An isoleucine in a loop, together with a leucine and several alanines on nearby helices, gives this site a greasy patch amid polar and charged residues. The target is non-specific lipid-transfer protein 1 from tobacco (Nicotiana tabacum), and the binder is an antibody Fv.

Target sequence: AITCGQVTSNLAPCLAYLRNTGPLGRCCGGVKALVNSARTTEDRQIACTCLKSAAGAISGINLGKAAGLPSTCGVNIPYKISPSTDCSKVQ

Starting design: VH: QVQLVQSGAEVKKPGASVKVSCKASGYTFTHYAIHWVRQAPGQGLEWMGWIEPRDGKTNYAQKVQGRVTMTADTSTSTAYMDLRSLRSDDTAVYYCAREFPFLMLDVWGQGTTVTVSS VL: DIVMTQTPLSLSVTPGQPASISCKSSQSLVDDYGYIYLYWYLQKPGQPPQLLIYEASYRFSGVPDRFSGSGSGTDFTLKISRVEAEDVGIYYCMQALDSRYTFGQGTKVEIK

Binder residues carry H: or L: for the heavy or light chain, target residues have no prefix, and numbering is sequential along each chain. Every structure and binding outcome here is predicted by a computer model of the interface, with nothing measured.

## Mutant 1: H:R54Y

H:R54, in CDR-H2, forms salt bridges with E42 and D43 and leans on I46. Can tyrosine stand in for it?

Prediction: The mutant is predicted to bind far more weakly than the start, which remains the running best. No reliable pose emerges, but the lost positive charge is a likely cause.

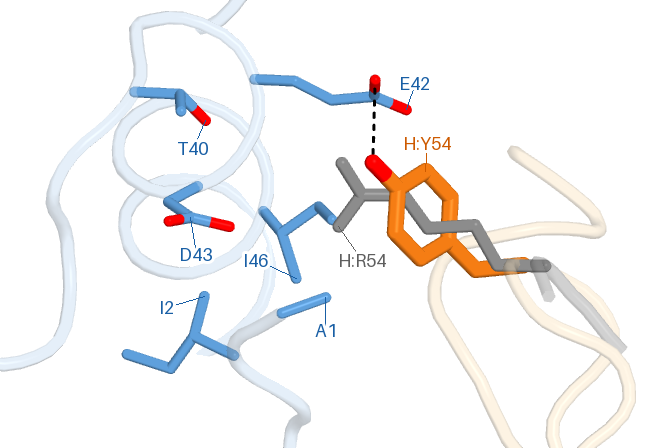
H:R54Y near E42, D43 and I46, with the old side chain in gray, the new one in orange and target residues in blue. In every panel, a dashed line is a polar contact in that particular model; the text goes by what most predictions agree on, which may be fewer bonds.

## Mutant 2: H:F102L

In CDR-H3, H:F102 hydrogen bonds to T8 through its backbone and nestles among T8, S9, L11, A12, L15 and I58. What happens with leucine?

Prediction: Predicted affinity is about the same, so the start stays. Leucine keeps the hydrogen bond and still reaches T8, L15 and I58 in a shifted pose, suggesting that this patch accepts a hydrophobic side chain without a ring.

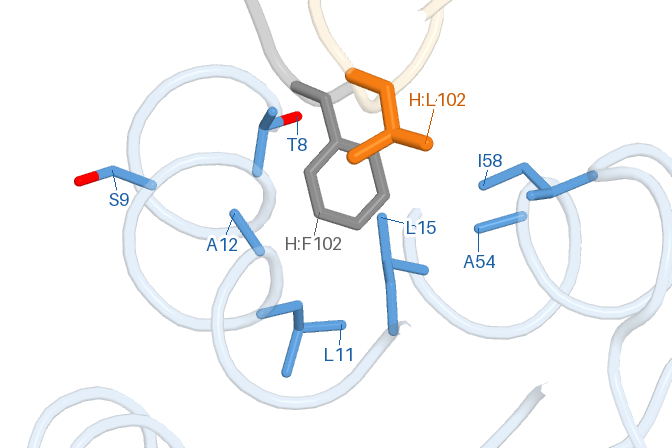
H:F102L among T8, A12, L15 and I58.

## Mutant 3: H:E52R and L:E55I

H:E52 in CDR-H2 touches A1 and T3, while L:E55 in CDR-L2 rests against A12. What if they become arginine and isoleucine, respectively?

Prediction: The pair performs about like the start in silico and is not kept. The pose shifts, H:R52 hydrogen bonds to Q6, and L:I55 only grazes L15 and I58. H:E99 loses its hydrogen bond to T3, so gains and losses may cancel.

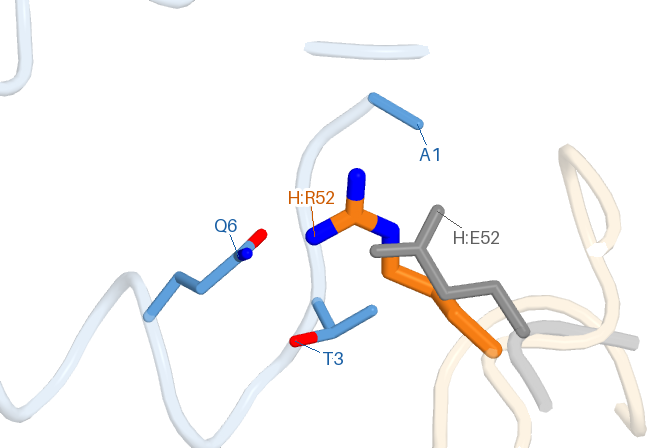
H:E52R beside A1, T3 and Q6.

## Mutant 4: H:F102T

Could a small, polar threonine take the place of H:F102 against L15, I58 and their neighbours?

Prediction: Predicted affinity is far lower, and the start remains the running best. The binder finds no dependable pose. Threonine is probably too short and polar for a patch that accommodates both phenylalanine and leucine.

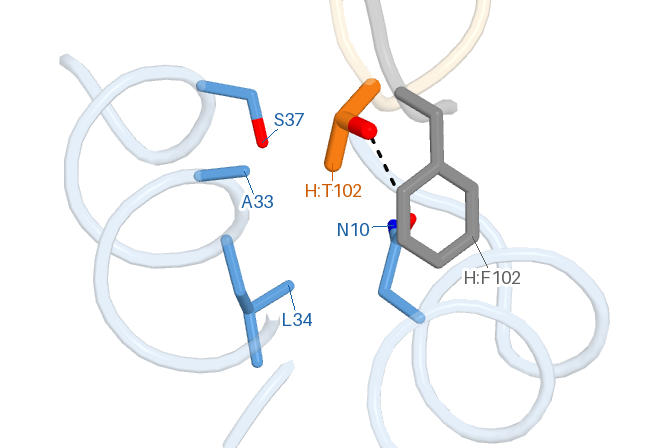
H:F102T with N10, A33, L34 and S37, the old binder laid onto the new pose.

## Mutant 5: H:H31Y and H:R54K

H:H31 in CDR-H1 lies against I46 and T49 and shares a backbone hydrogen bond with C4, while H:R54 pairs with E42 and D43. How do tyrosine and lysine fare in their places?

Prediction: This mutant slightly outperforms the start in silico and becomes the running best. H:Y31 still covers I46 and T49, and H:K54 keeps the E42 salt bridge while touching A1 and I46. The light chain gains contacts with R26, L15 and S59, which may help, but neither substitution can be credited alone.

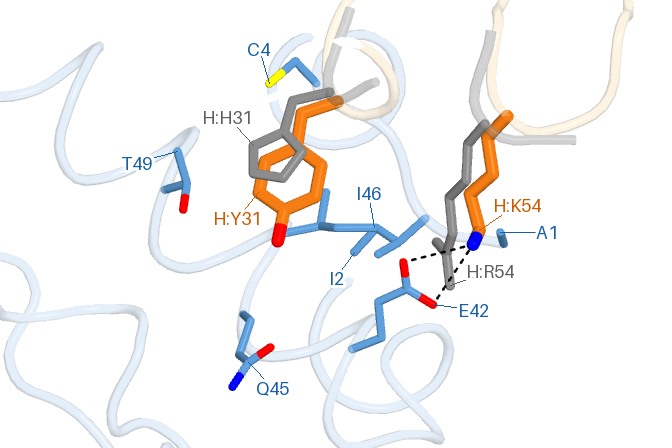
H:H31Y and H:R54K with C4, E42, I46 and T49.

## Mutant 6: H:F102L

H:F102 now contacts T8, A12, L15 and I58. How does leucine do alongside H:Y31 and H:K54?

Prediction: Predicted affinity barely moves, and phenylalanine stays. Leucine retains the backbone hydrogen bond to T8 and the packing against L15 and I58, apparently enough to match the ring.

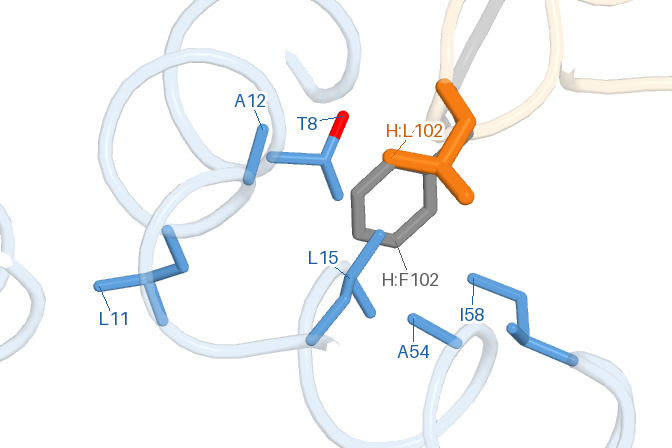
H:F102L beside T8, L15 and I58.

## Mutant 7: L:Y58E

L:Y58, in CDR-L2, rests against R19 and S59. What does a glutamate do next to that arginine?

Prediction: The mutant is predicted to bind worse and is set aside. Glutamate hydrogen bonds to S59 but makes no salt bridge with R19, and H:F102 loses its hydrogen bond to T8. A broad ring may suit this arginine better than an opposite charge that fails to pair with it.

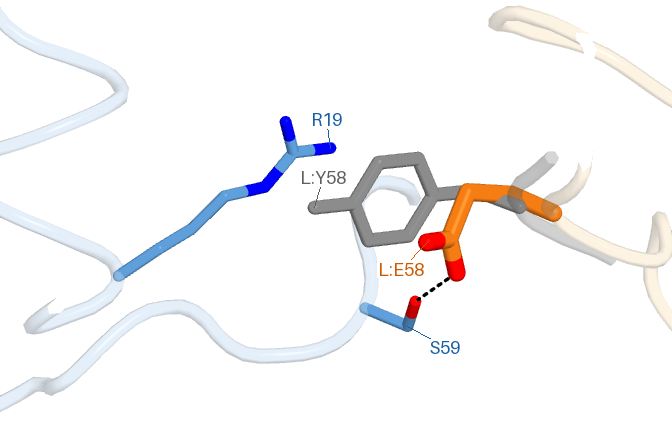
L:Y58E with R19 and S59.

## Mutant 8: H:Y32W and H:K54R

H:Y32 in CDR-H1 touches C4 and hydrogen bonds to S53, while H:K54 meets A1, I46 and E42. What comes of tryptophan at the first position and a return to arginine at the second?

Prediction: The pair underperforms the running best in silico and is dropped. Arginine bridges to both E42 and D43, while tryptophan touches C4 and S53 without the hydrogen bond. Losing the tyrosine hydroxyl is a plausible cost, though this mutant cannot separate the substitutions.

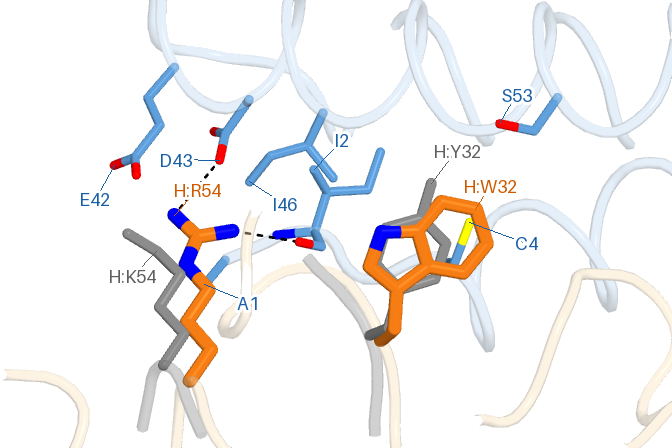
H:K54R and H:Y32W with C4, E42, D43 and S53.

## Mutant 9: H:F100G

H:F100 in CDR-H3 lies against S53 and A57. What if glycine removes the side chain altogether?

Prediction: The mutant is predicted to bind far more tightly and becomes the running best. Glycine merely brushes G5, so its own contacts do not explain the gain. Over in CDR-H2, H:E52 now hydrogen bonds to Q6 and H:D55 to the backbone of A1. Less bulk, or a freer backbone, may let the heavy chain settle more comfortably.

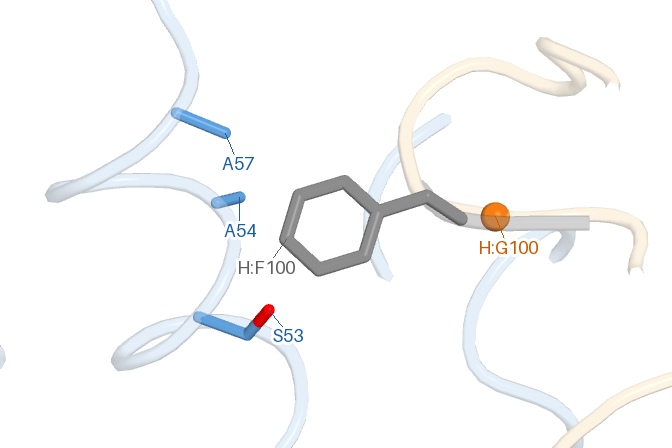
H:F100G near S53, A54 and A57.

## Mutant 10: L:Y37M

L:Y37, in CDR-L1, makes only glancing contact with A12. Does methionine change anything?

Prediction: The mutant is predicted to bind about as well, and tyrosine stays. Methionine has no consistent contact with the target, suggesting that this position contributes little directly.

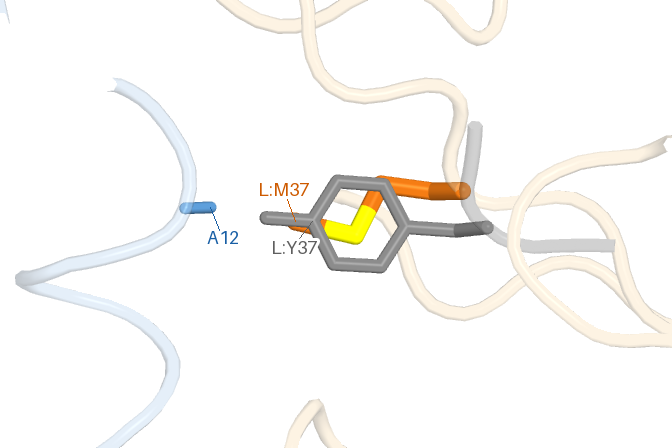
L:Y37M near A12.

## Mutant 11: H:Y31I and H:E99Q

H:Y31 covers I46 and T49 and, in the running best, shares a backbone hydrogen bond with C4. H:E99 in CDR-H3 just skims T3 and G5. How do isoleucine and glutamine compare?

Prediction: Predicted affinity is lower, so neither is carried forward. Isoleucine preserves the tyrosine's contacts and glutamine skims the same residues, though H:K54 slips off A1. The contacts offer no clear explanation, and either substitution could be responsible.

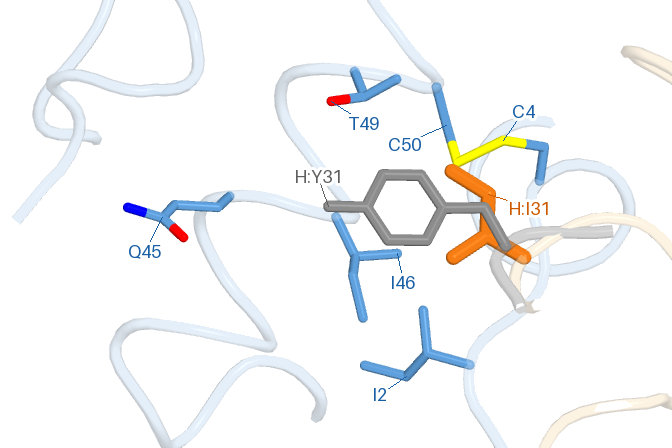
H:Y31I beside C4, I46 and T49.

## Mutant 12: H:K54G and H:F102L

H:K54 touches A1 and pairs with E42, while H:F102 sits against T8, A12, L15 and I58. What if they shrink to glycine and leucine together?

Prediction: This mutant underperforms in silico by a wide margin and is discarded. Leucine holds on to T8, L15 and I58, but glycine makes no lasting contact, and H:D55 lets go of A1. Since leucine has been tolerated so far, suspicion falls on the missing lysine.

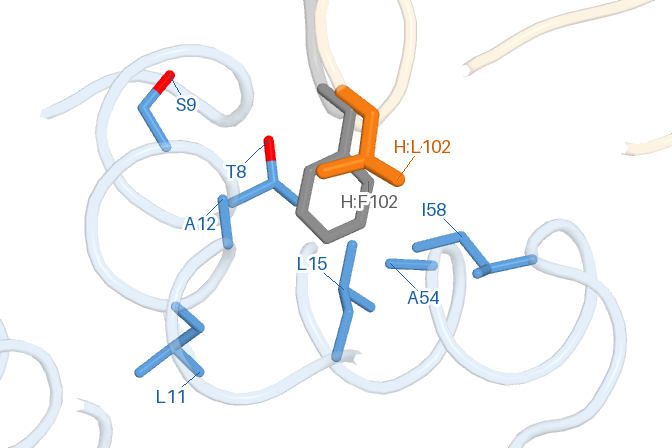
H:F102L with T8, A12, L15 and I58.

## Mutant 13: H:K54Y

With H:G100 in place, how does tyrosine fare where H:K54 meets A1 and E42?

Prediction: The mutant is predicted to bind far worse, and lysine stays. As with H:R54Y, there is no trustworthy pose, suggesting that aromatic bulk cannot replace the charge.

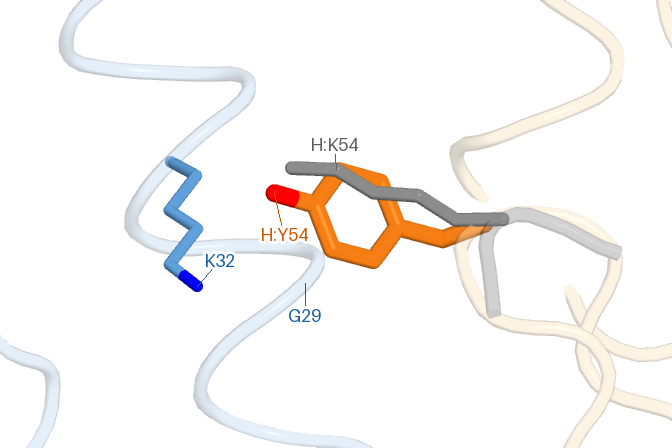
H:K54Y with G29 and K32, the old binder laid onto the new pose.

## Mutant 14: H:K54G

What does glycine do on its own in place of H:K54, the partner of A1 and E42?

Prediction: Predicted affinity is far lower, leaving the running best unchanged. The E42 salt bridge disappears, along with the hydrogen bond from H:D55 to A1. This substitution alone is enough for a large drop, which supports the lysine's role as a charged anchor.

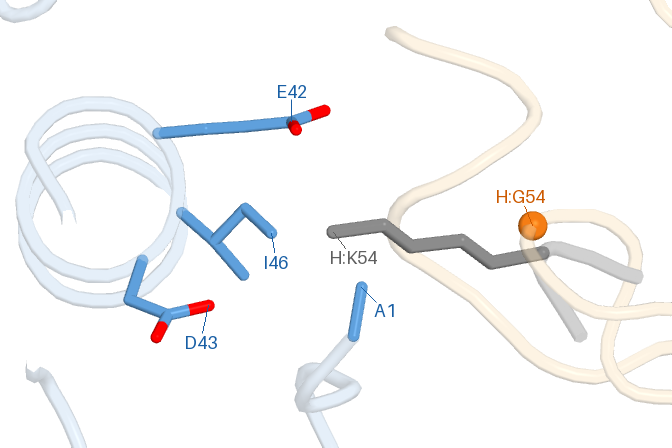
H:K54G near A1, E42, D43 and I46.

## Mutant 15: H:F102L

H:F102 still contacts T8, A12, L15 and I58. What does leucine alone do in a loop that carries H:G100?

Prediction: The mutant is predicted to bind better and becomes the running best. Leucine keeps the backbone hydrogen bond and the contacts with T8, L15 and I58, while H:P101 reaches I58 and H:Y32 hydrogen bonds to S53. The same substitution is neutral alongside H:F100, so the glycine may let the loop take advantage of a smaller side chain.

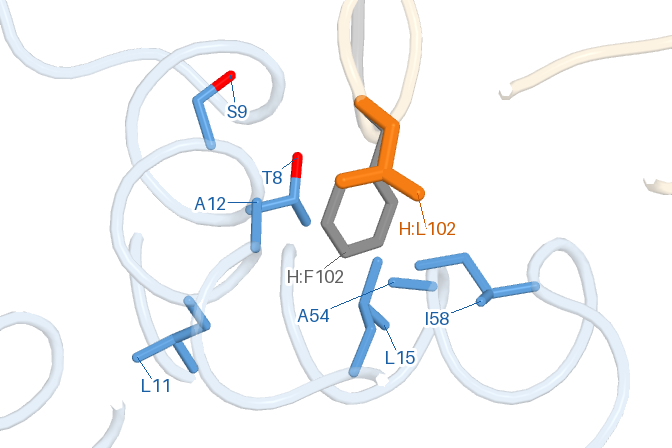
H:F102L among T8, L11, L15 and I58.

## What this target wants

Mutant 15 is the overall best. It carries H:H31Y, H:R54K, H:F100G and H:F102L, has a confidently modelled interface, and is predicted to bind far more tightly than the start.

Final design: VH: QVQLVQSGAEVKKPGASVKVSCKASGYTFTYYAIHWVRQAPGQGLEWMGWIEPKDGKTNYAQKVQGRVTMTADTSTSTAYMDLRSLRSDDTAVYYCAREGPLLMLDVWGQGTTVTVSS VL: DIVMTQTPLSLSVTPGQPASISCKSSQSLVDDYGYIYLYWYLQKPGQPPQLLIYEASYRFSGVPDRFSGSGSGTDFTLKISRVEAEDVGIYYCMQALDSRYTFGQGTKVEIK

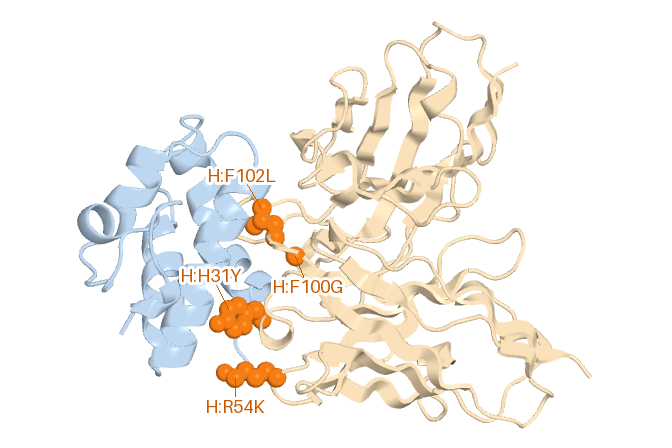
The whole final complex, with the target in pale blue, the binder in pale orange and the side chains that differ from the start as orange spheres.

The predictions favor a positive side chain at H:54, lysine or arginine, facing E42. Nearby, H:E52 and H:D55 hydrogen bond to the target's N-terminal residues. In CDR-H3, they favor glycine at H:100 and a hydrophobic residue at H:102 that reaches L15 and I58, with leucine preferred once the glycine is present.

Tyrosines line the rest of the modelled interface: H:Y31 against I46 and T49, H:Y32 bonding to S53, and L:Y58 along R19. The evidence is most direct for L:Y58, since the other two change only in paired mutants.

The predictions argue against glycine or tyrosine at H:54, threonine at H:102, glutamate at L:58 and a bulky phenylalanine at H:100. They favor a charged anchor at E42 and a compact CDR-H3 that covers the greasy patch.